Client: What is the target, and where does the binder sit?

Consultant: It is the protein component of ribonuclease P from Candidatus Moranbacteria. A nanobody is modelled against an exposed strand and its neighbouring loops, where aromatic side chains lie among lysines. Every structure and binding effect here comes from computation, not experiment.

Client: The target sequence is: MLPRKNRLLLLKDFEEIRRAGYFFSSGYIALKTKKNTGQASRFGFSIGIKFSSKAVERNRLKRQLREIIRKNINKIKTGQDTVIFVNKTKEKEFSSEKLETDLFSALKKARLIISIK

The starting nanobody, our first reference, is: EVQLVESGGGLVQAGDSLRLSCTASGRTSSIFAVAWFRQAPGKEREFVSVILLNFDLTDYADSVRGRFSISADSAKNTVYLQMNSLKPEDTAVYYCAVAVGDEGRYGPDEENYDHWGQGTQVTVSS

Co-folded model of the target and the binder:
Amino acid sequence: MLPRKNRLLLLKDFEEIRRAGYFFSSGYIALKTKKNTGQASRFGFSIGIKFSSKAVERNRLKRQLREIIRKNINKIKTGQDTVIFVNKTKEKEFSSEKLETDLFSALKKARLIISIK
Amino acid sequence: EVQLVESGGGLVQAGDSLRLSCTASGRTSSIFAVAWFRQAPGKEREFVSVILLNFDLTDYADSVRGRFSISADSAKNTVYLQMNSLKPEDTAVYYCAVAVGDEGRYGPDEENYDHWGQGTQVTVSS
Repeated sequence: MLPRKNRLLLLKDFEEIRRAGYFFSSGYIALKTKKNTGQASRFGFSIGIKFSSKAVERNRLKRQLREIIRKNINKIKTGQDTVIFVNKTKEKEFSSEKLETDLFSALKKARLIISIK
Repeated sequence: EVQLVESGGGLVQAGDSLRLSCTASGRTSSIFAVAWFRQAPGKEREFVSVILLNFDLTDYADSVRGRFSISADSAKNTVYLQMNSLKPEDTAVYYCAVAVGDEGRYGPDEENYDHWGQGTQVTVSS
């Protein structure tokens, strides 16, 4: 479970990040990111009805992505707010390995991966 | 291998609307993102809008946000720019540009885009 301090919760914060200038993408994942005023990085997911009309499918995908972030939070820079988007596809099931690969590739392009290790 | 044709430009009065089209041909299956840029006389070309096709994600320059809308019709290999509430400041040559592939950074930088159209003139009289 992703801790509350790492969750992007307010609609205004999502909108502010959506106005950030660049998308970073790899495979099934796209993201936007913006420096925040706090210490903890926060993550939000923009996975709506356009992705799937079925709440079960949307919630499963959000859960997979949250778990990937939770397990790897120490590898991700602090002080950033990030909104994660997923490619529209006919298949609504994704392997965790492919999602993790794509998410980290996109984070690396956005310079959000800690380079020490 | 990707060719782009813009259309829909013209002369209109302030407050009018226009819809620009960008139709792609050739190896269009690799197109990942489509952007509109514009260049006013004597000025540098500037970003207007972008759509990431497979994500149906859009973004806009602040100067057009709320007035312009980008959309795609994949069946026609066409991206549209709906321009409402036009102002004399919107007068420019409008270019569509595409990025191919499935990874990268996409936004206001011209270097993010691989193929460009020839442009269509939009003139807004006061």

Numbering runs sequentially along each chain, with no antibody scheme. The first step is G104Q in CDR3, where the glycine makes a backbone hydrogen bond with target S25. What's it likely to do to binding?

Consultant: Likely diminish it greatly. No reliable pose emerges. With the loop arranged this way, there may be no room for a side chain against the target strand.

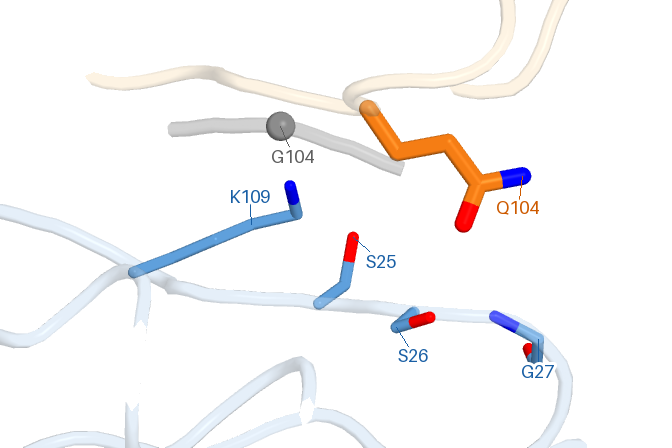
G104Q overlaid on the reference pose near target S25, S26, G27 and K109, with the old side chain gray, the new one orange and target residues blue. Only one of the repeated predictions is pictured each time, with dashes for its possible hydrogen bonds; the text counts only contacts that most of the models share.

Client: N112 in CDR3 only grazes target Y22. Does N112D reduce binding?

Consultant: No, predicted binding increases, and this becomes the reference. The aspartate also just grazes Y22, so contacts don't explain the gain. Negative charge may suit this lysine-rich surface.

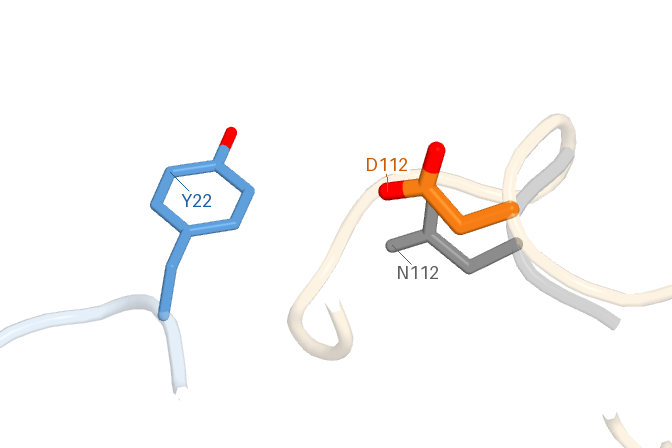
N112D beside target Y22.

Client: R105 in CDR3 rests against target Y22 and F24. Identify the impact of R105V.

Consultant: Predicted binding strength decreases sharply. Valine still touches both rings, but probably covers them less well than arginine's long chain and flat tip.

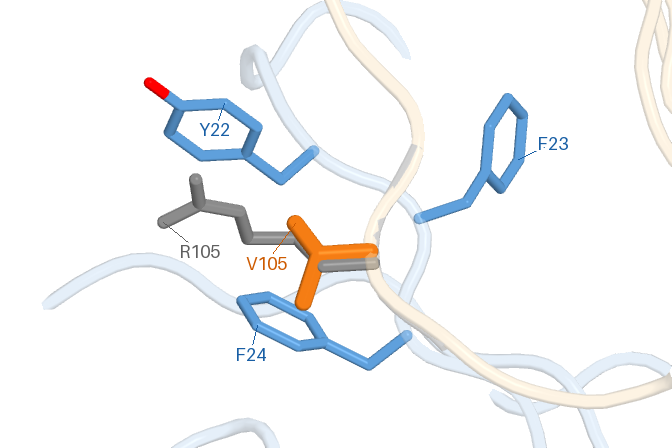
R105V with target Y22, F23 and F24.

Client: Next come L52F, L57I and D102Q together. Both CDR2 leucines touch target F23, L57 also meets F85, and D102 in CDR3 bonds backbone to backbone with target G27. Which way does affinity shift?

Consultant: Downward; affinity likely drops. F52 and I57 keep those partners, Q102 bonds to target S25 instead of G27, and binder F55 gains contact with F23. Altered packing could be responsible, but no single replacement can be blamed.

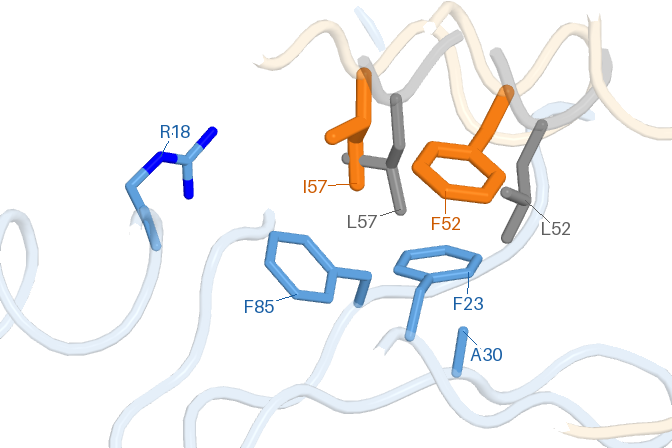
L57I and L52F among target R18, F23, A30 and F85.

Client: I'm tempted to drop the combination G104Q, R105V and Y106H. G104 and Y106 make backbone bonds with target S25 and F23 respectively, and R105 lies on Y22 and F24. Would I miss a better binder?

Consultant: Yes, keep it; it is predicted to bind better and becomes the reference. The pose shifts: V105 takes over the backbone bond with S25, H106 takes over packing on Y22 and F24, and Q104 hydrogen-bonds to target S105 and leans on target K109. Binder F47 and D59 gain contact with Y22, and N54 with N87, while the D56 salt bridge to target K50 and the D102 bond to G27 disappear.

The loop seems to slide by one residue, giving new jobs to two replacements that each hurt alone. Y106H is never tried separately, so the credit belongs to the group.

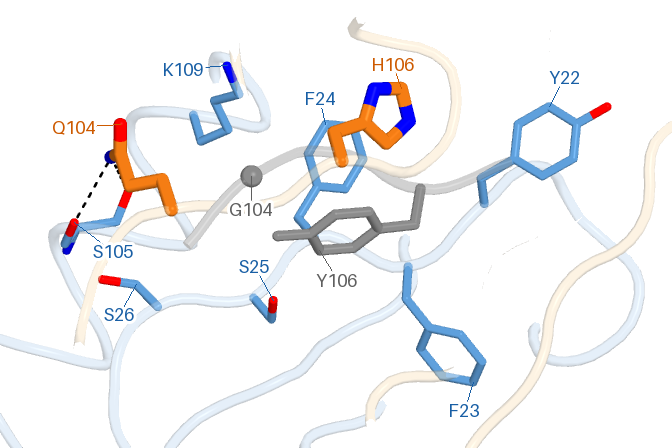
G104Q and Y106H with target Y22 through S26, S105 and K109.

Client: L57 lies against target F23 and F85. What's L57A likely to do?

Consultant: Likely weaken binding severely, with no dependable pose. Alanine is probably too short to fill the space beside those rings.

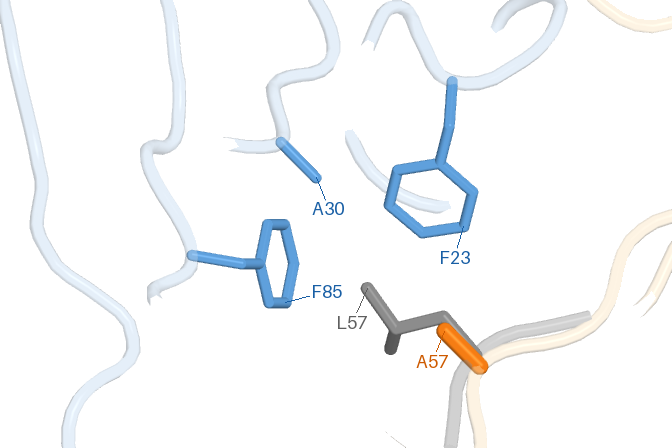
L57A overlaid on the reference pose near target F23, A30 and F85.

Client: Now F32H, D56G and G107D. F32 in CDR1 brushes target S25, D56 in CDR2 forms a salt bridge with target K88, and G107 in CDR3 brushes F23. Do they reduce binding?

Consultant: Yes, predicted binding falls heavily, and the complex cannot be placed with confidence. Losing the salt bridge or crowding the glycine's position could each matter, but this step cannot separate the causes.

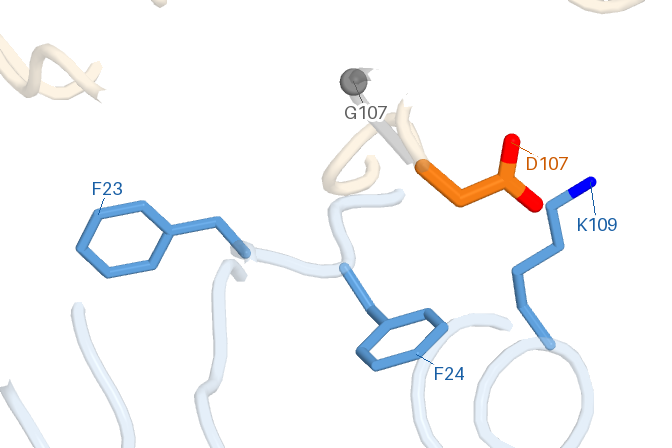
G107D overlaid on the reference pose near target F23, F24 and K109.

Client: Identify the impact of F32H alone, at that light contact with target S25.

Consultant: Predicted binding strength increases, giving a new reference. H32 has no stable target contact. An unfavorable approach between binder D102 and target D102 disappears, which may help, though V105 also loses some hydrogen bonding to S25. The previous loss therefore probably involves D56G, G107D or both.

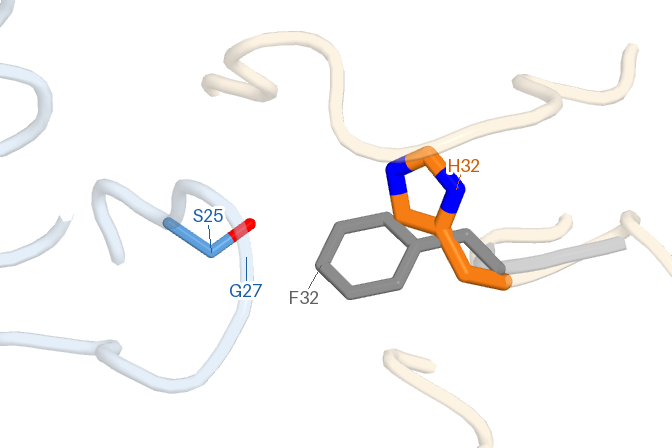
F32H near target S25 and G27.

Client: Predict how L57I alone shifts affinity, given leucine's contacts with target F23 and F85.

Consultant: Downward; affinity likely drops steeply, and the pose is uncertain. Isoleucine keeps these contacts in the earlier, weaker combination, but its branch near the backbone may fit poorly here. Shape seems to matter as well as hydrophobicity.

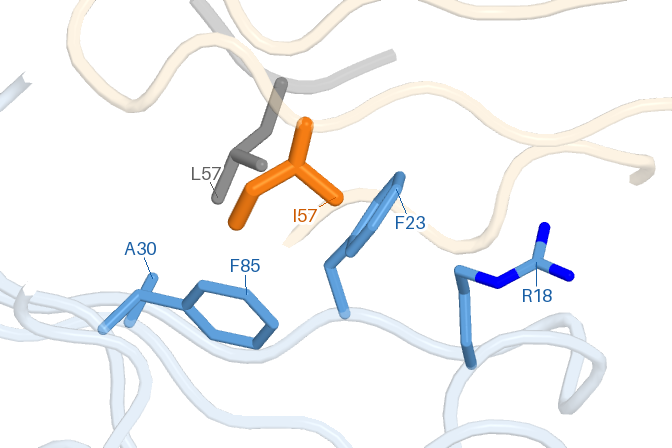
L57I among target R18, F23, A30 and F85.

Client: I'm tempted to skip L57E, at the same spot against target F23 and F85. Would I miss a better binder?

Consultant: No, drop it; predicted binding declines drastically, without a credible pose. Despite positive residues nearby, burying a carboxylate against aromatic rings is probably costly.

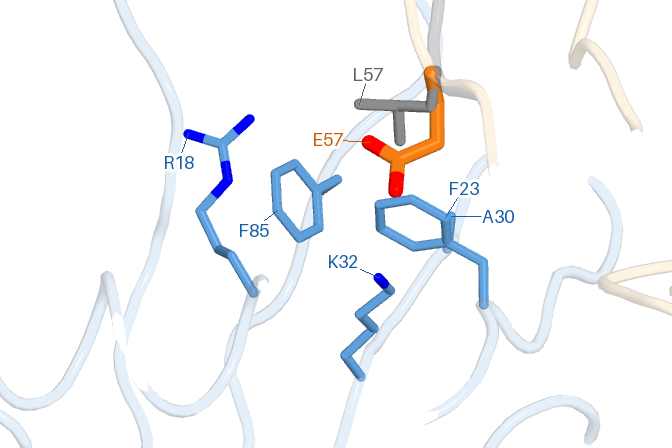
L57E overlaid on the reference pose near target R18, F23, A30, K32 and F85.

Client: F55 in CDR2 nestles among target Y28, I29, A30, F85, V86 and N87. What's F55M likely to do?

Consultant: Likely diminish binding greatly; no convincing pose forms. Methionine is hydrophobic, but its flexible chain presumably cannot fill this pocket as a broad, rigid ring does.

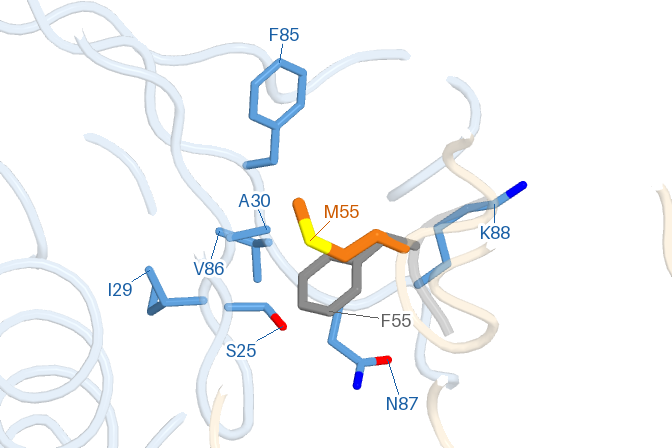
F55M overlaid on the reference pose near target S25, I29, A30 and F85 through K88.

Client: Take L57R, D102T and Q104F. L57 touches target F23 and F85, D102 touches target G27 and pairs with K98, and Q104 engages target S105 and K109. Do they reduce binding?

Consultant: Yes, by a wide margin in the prediction, leaving no trustworthy pose. They put charge into a hydrophobic patch, remove a salt bridge and forfeit side-chain hydrogen bonding. Any of these might contribute.

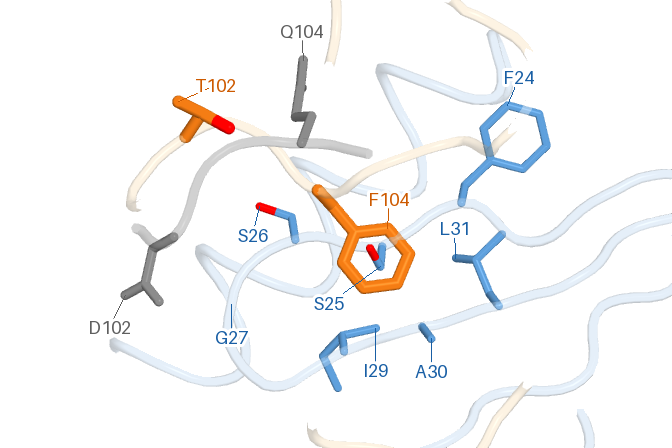
Q104F and D102T overlaid on the reference pose near target F24 through G27 and I29 through L31.

Client: Identify the impact of L52H, D59M and G107E. L52 rests on target F23, and G107 skims it. D59 in CDR2 touches target Y22 and F23, bonds to the F23 backbone and pairs with K32.

Consultant: Expected binding strength decreases sharply, and the pose is unresolved. Methionine cannot reproduce aspartate's polar bonds, but the other replacements may also disturb packing around F23.

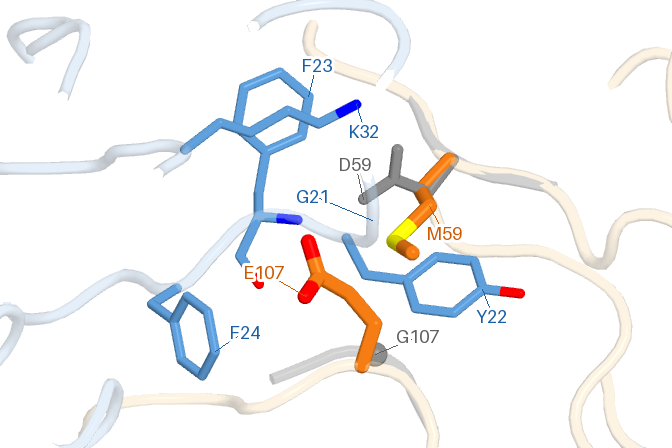
D59M and G107E overlaid on the reference pose near target G21 through F24 and K32.

Client: Which way does L52T shift affinity, replacing the leucine against target F23?

Consultant: Downward; affinity likely falls a long way, with no reliable placement. Threonine is shorter and more polar, so it probably leaves that ring poorly covered.

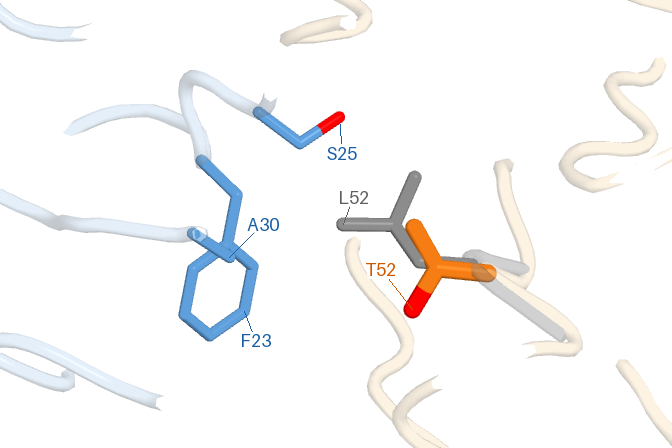
L52T overlaid on the reference pose near target F23, S25 and A30.

Client: I'm tempted to drop D59T, which replaces the aspartate touching target Y22 and bonded to F23 and K32. Would I miss a better binder?

Consultant: No, predicted binding declines greatly. Threonine still touches Y22 and F23, but bonds to the target G21 backbone instead and loses the K32 salt bridge. Farther away, binder D102 and D109 lose their bridges to target K98 and K109, and Q104 its bond to the target S105 backbone. The aspartate may hold the whole interface in position.

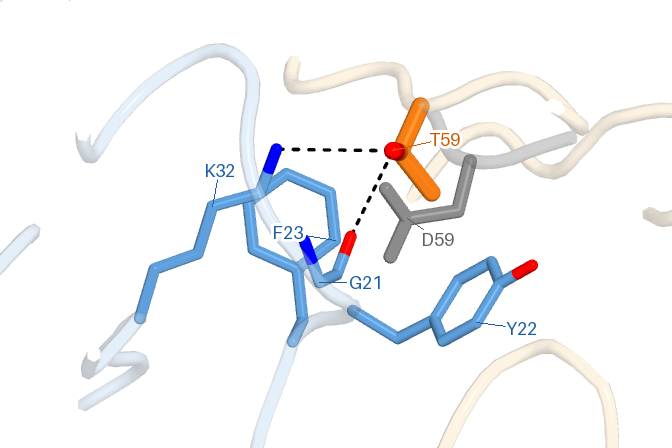
D59T with target G21, Y22, F23 and K32.

Client: What are D102E, Q104G and V105R likely to do? D102 meets target G27 and K98, Q104 meets target S105 and K109, and V105 bonds to the S25 backbone.

Consultant: Likely diminish binding. The starting arrangement largely returns: E102 and G104 make backbone bonds with target G27 and S25, and R105 lies on Y22 and F24. Binder D56 regains target K50 and E103 bonds to S26, but F47 and D59 leave Y22, and N54 leaves N87. This suggests the shifted loop is preferable, although D102E's share is unknown.

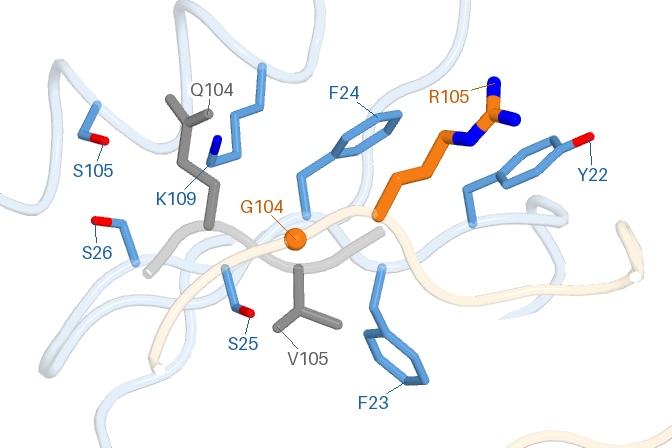
Q104G and V105R with target Y22 through S26, S105 and K109.

Client: Which design is best overall?

Consultant: The one carrying F32H, G104Q, R105V, Y106H and N112D. Its modelled interface is confident, and it is predicted to bind far better than the start.

Its sequence is: EVQLVESGGGLVQAGDSLRLSCTASGRTSSIHAVAWFRQAPGKEREFVSVILLNFDLTDYADSVRGRFSISADSAKNTVYLQMNSLKPEDTAVYYCAVAVGDEQVHGPDEEDYDHWGQGTQVTVSS

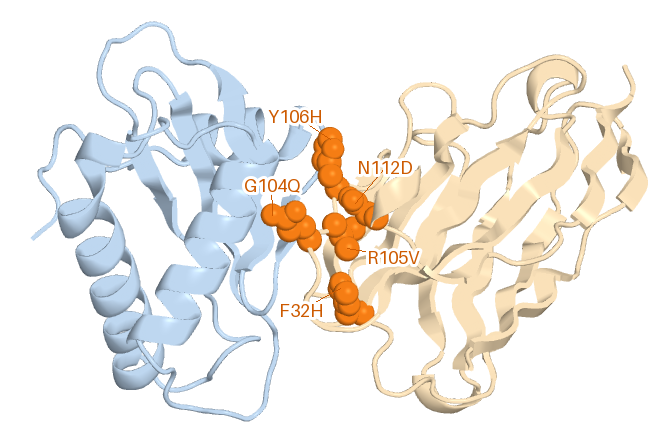
The final complex, with the target pale blue, the binder pale orange and side chains differing from the start as orange spheres.

Client: What does this target want from a binder?

Consultant: The predictions favor a closely fitted hydrophobic core in CDR2: phenylalanine at 55 in the pocket by target A30 and F85, and leucines at 52 and 57 against F23. Around it they favor acids facing lysines. Binder D59 pairs with target K32, D56 with K88, D102 with K98, and both D109 and D112 with K109. Among those bridges, the evidence is most direct for D59.

In CDR3 they favor Q104, V105 and H106 as a set, providing a polar link to the target helix, backbone pairing with S25, and a ring against Y22 and F24. At the edge, histidine is preferred to phenylalanine at binder position 32.

They argue against shrinking, reshaping or charging the core, removing the acid at 59, or introducing Q104 or V105 alone. Acids at 107 appear only in losing combinations, so glycine is the cautious choice there.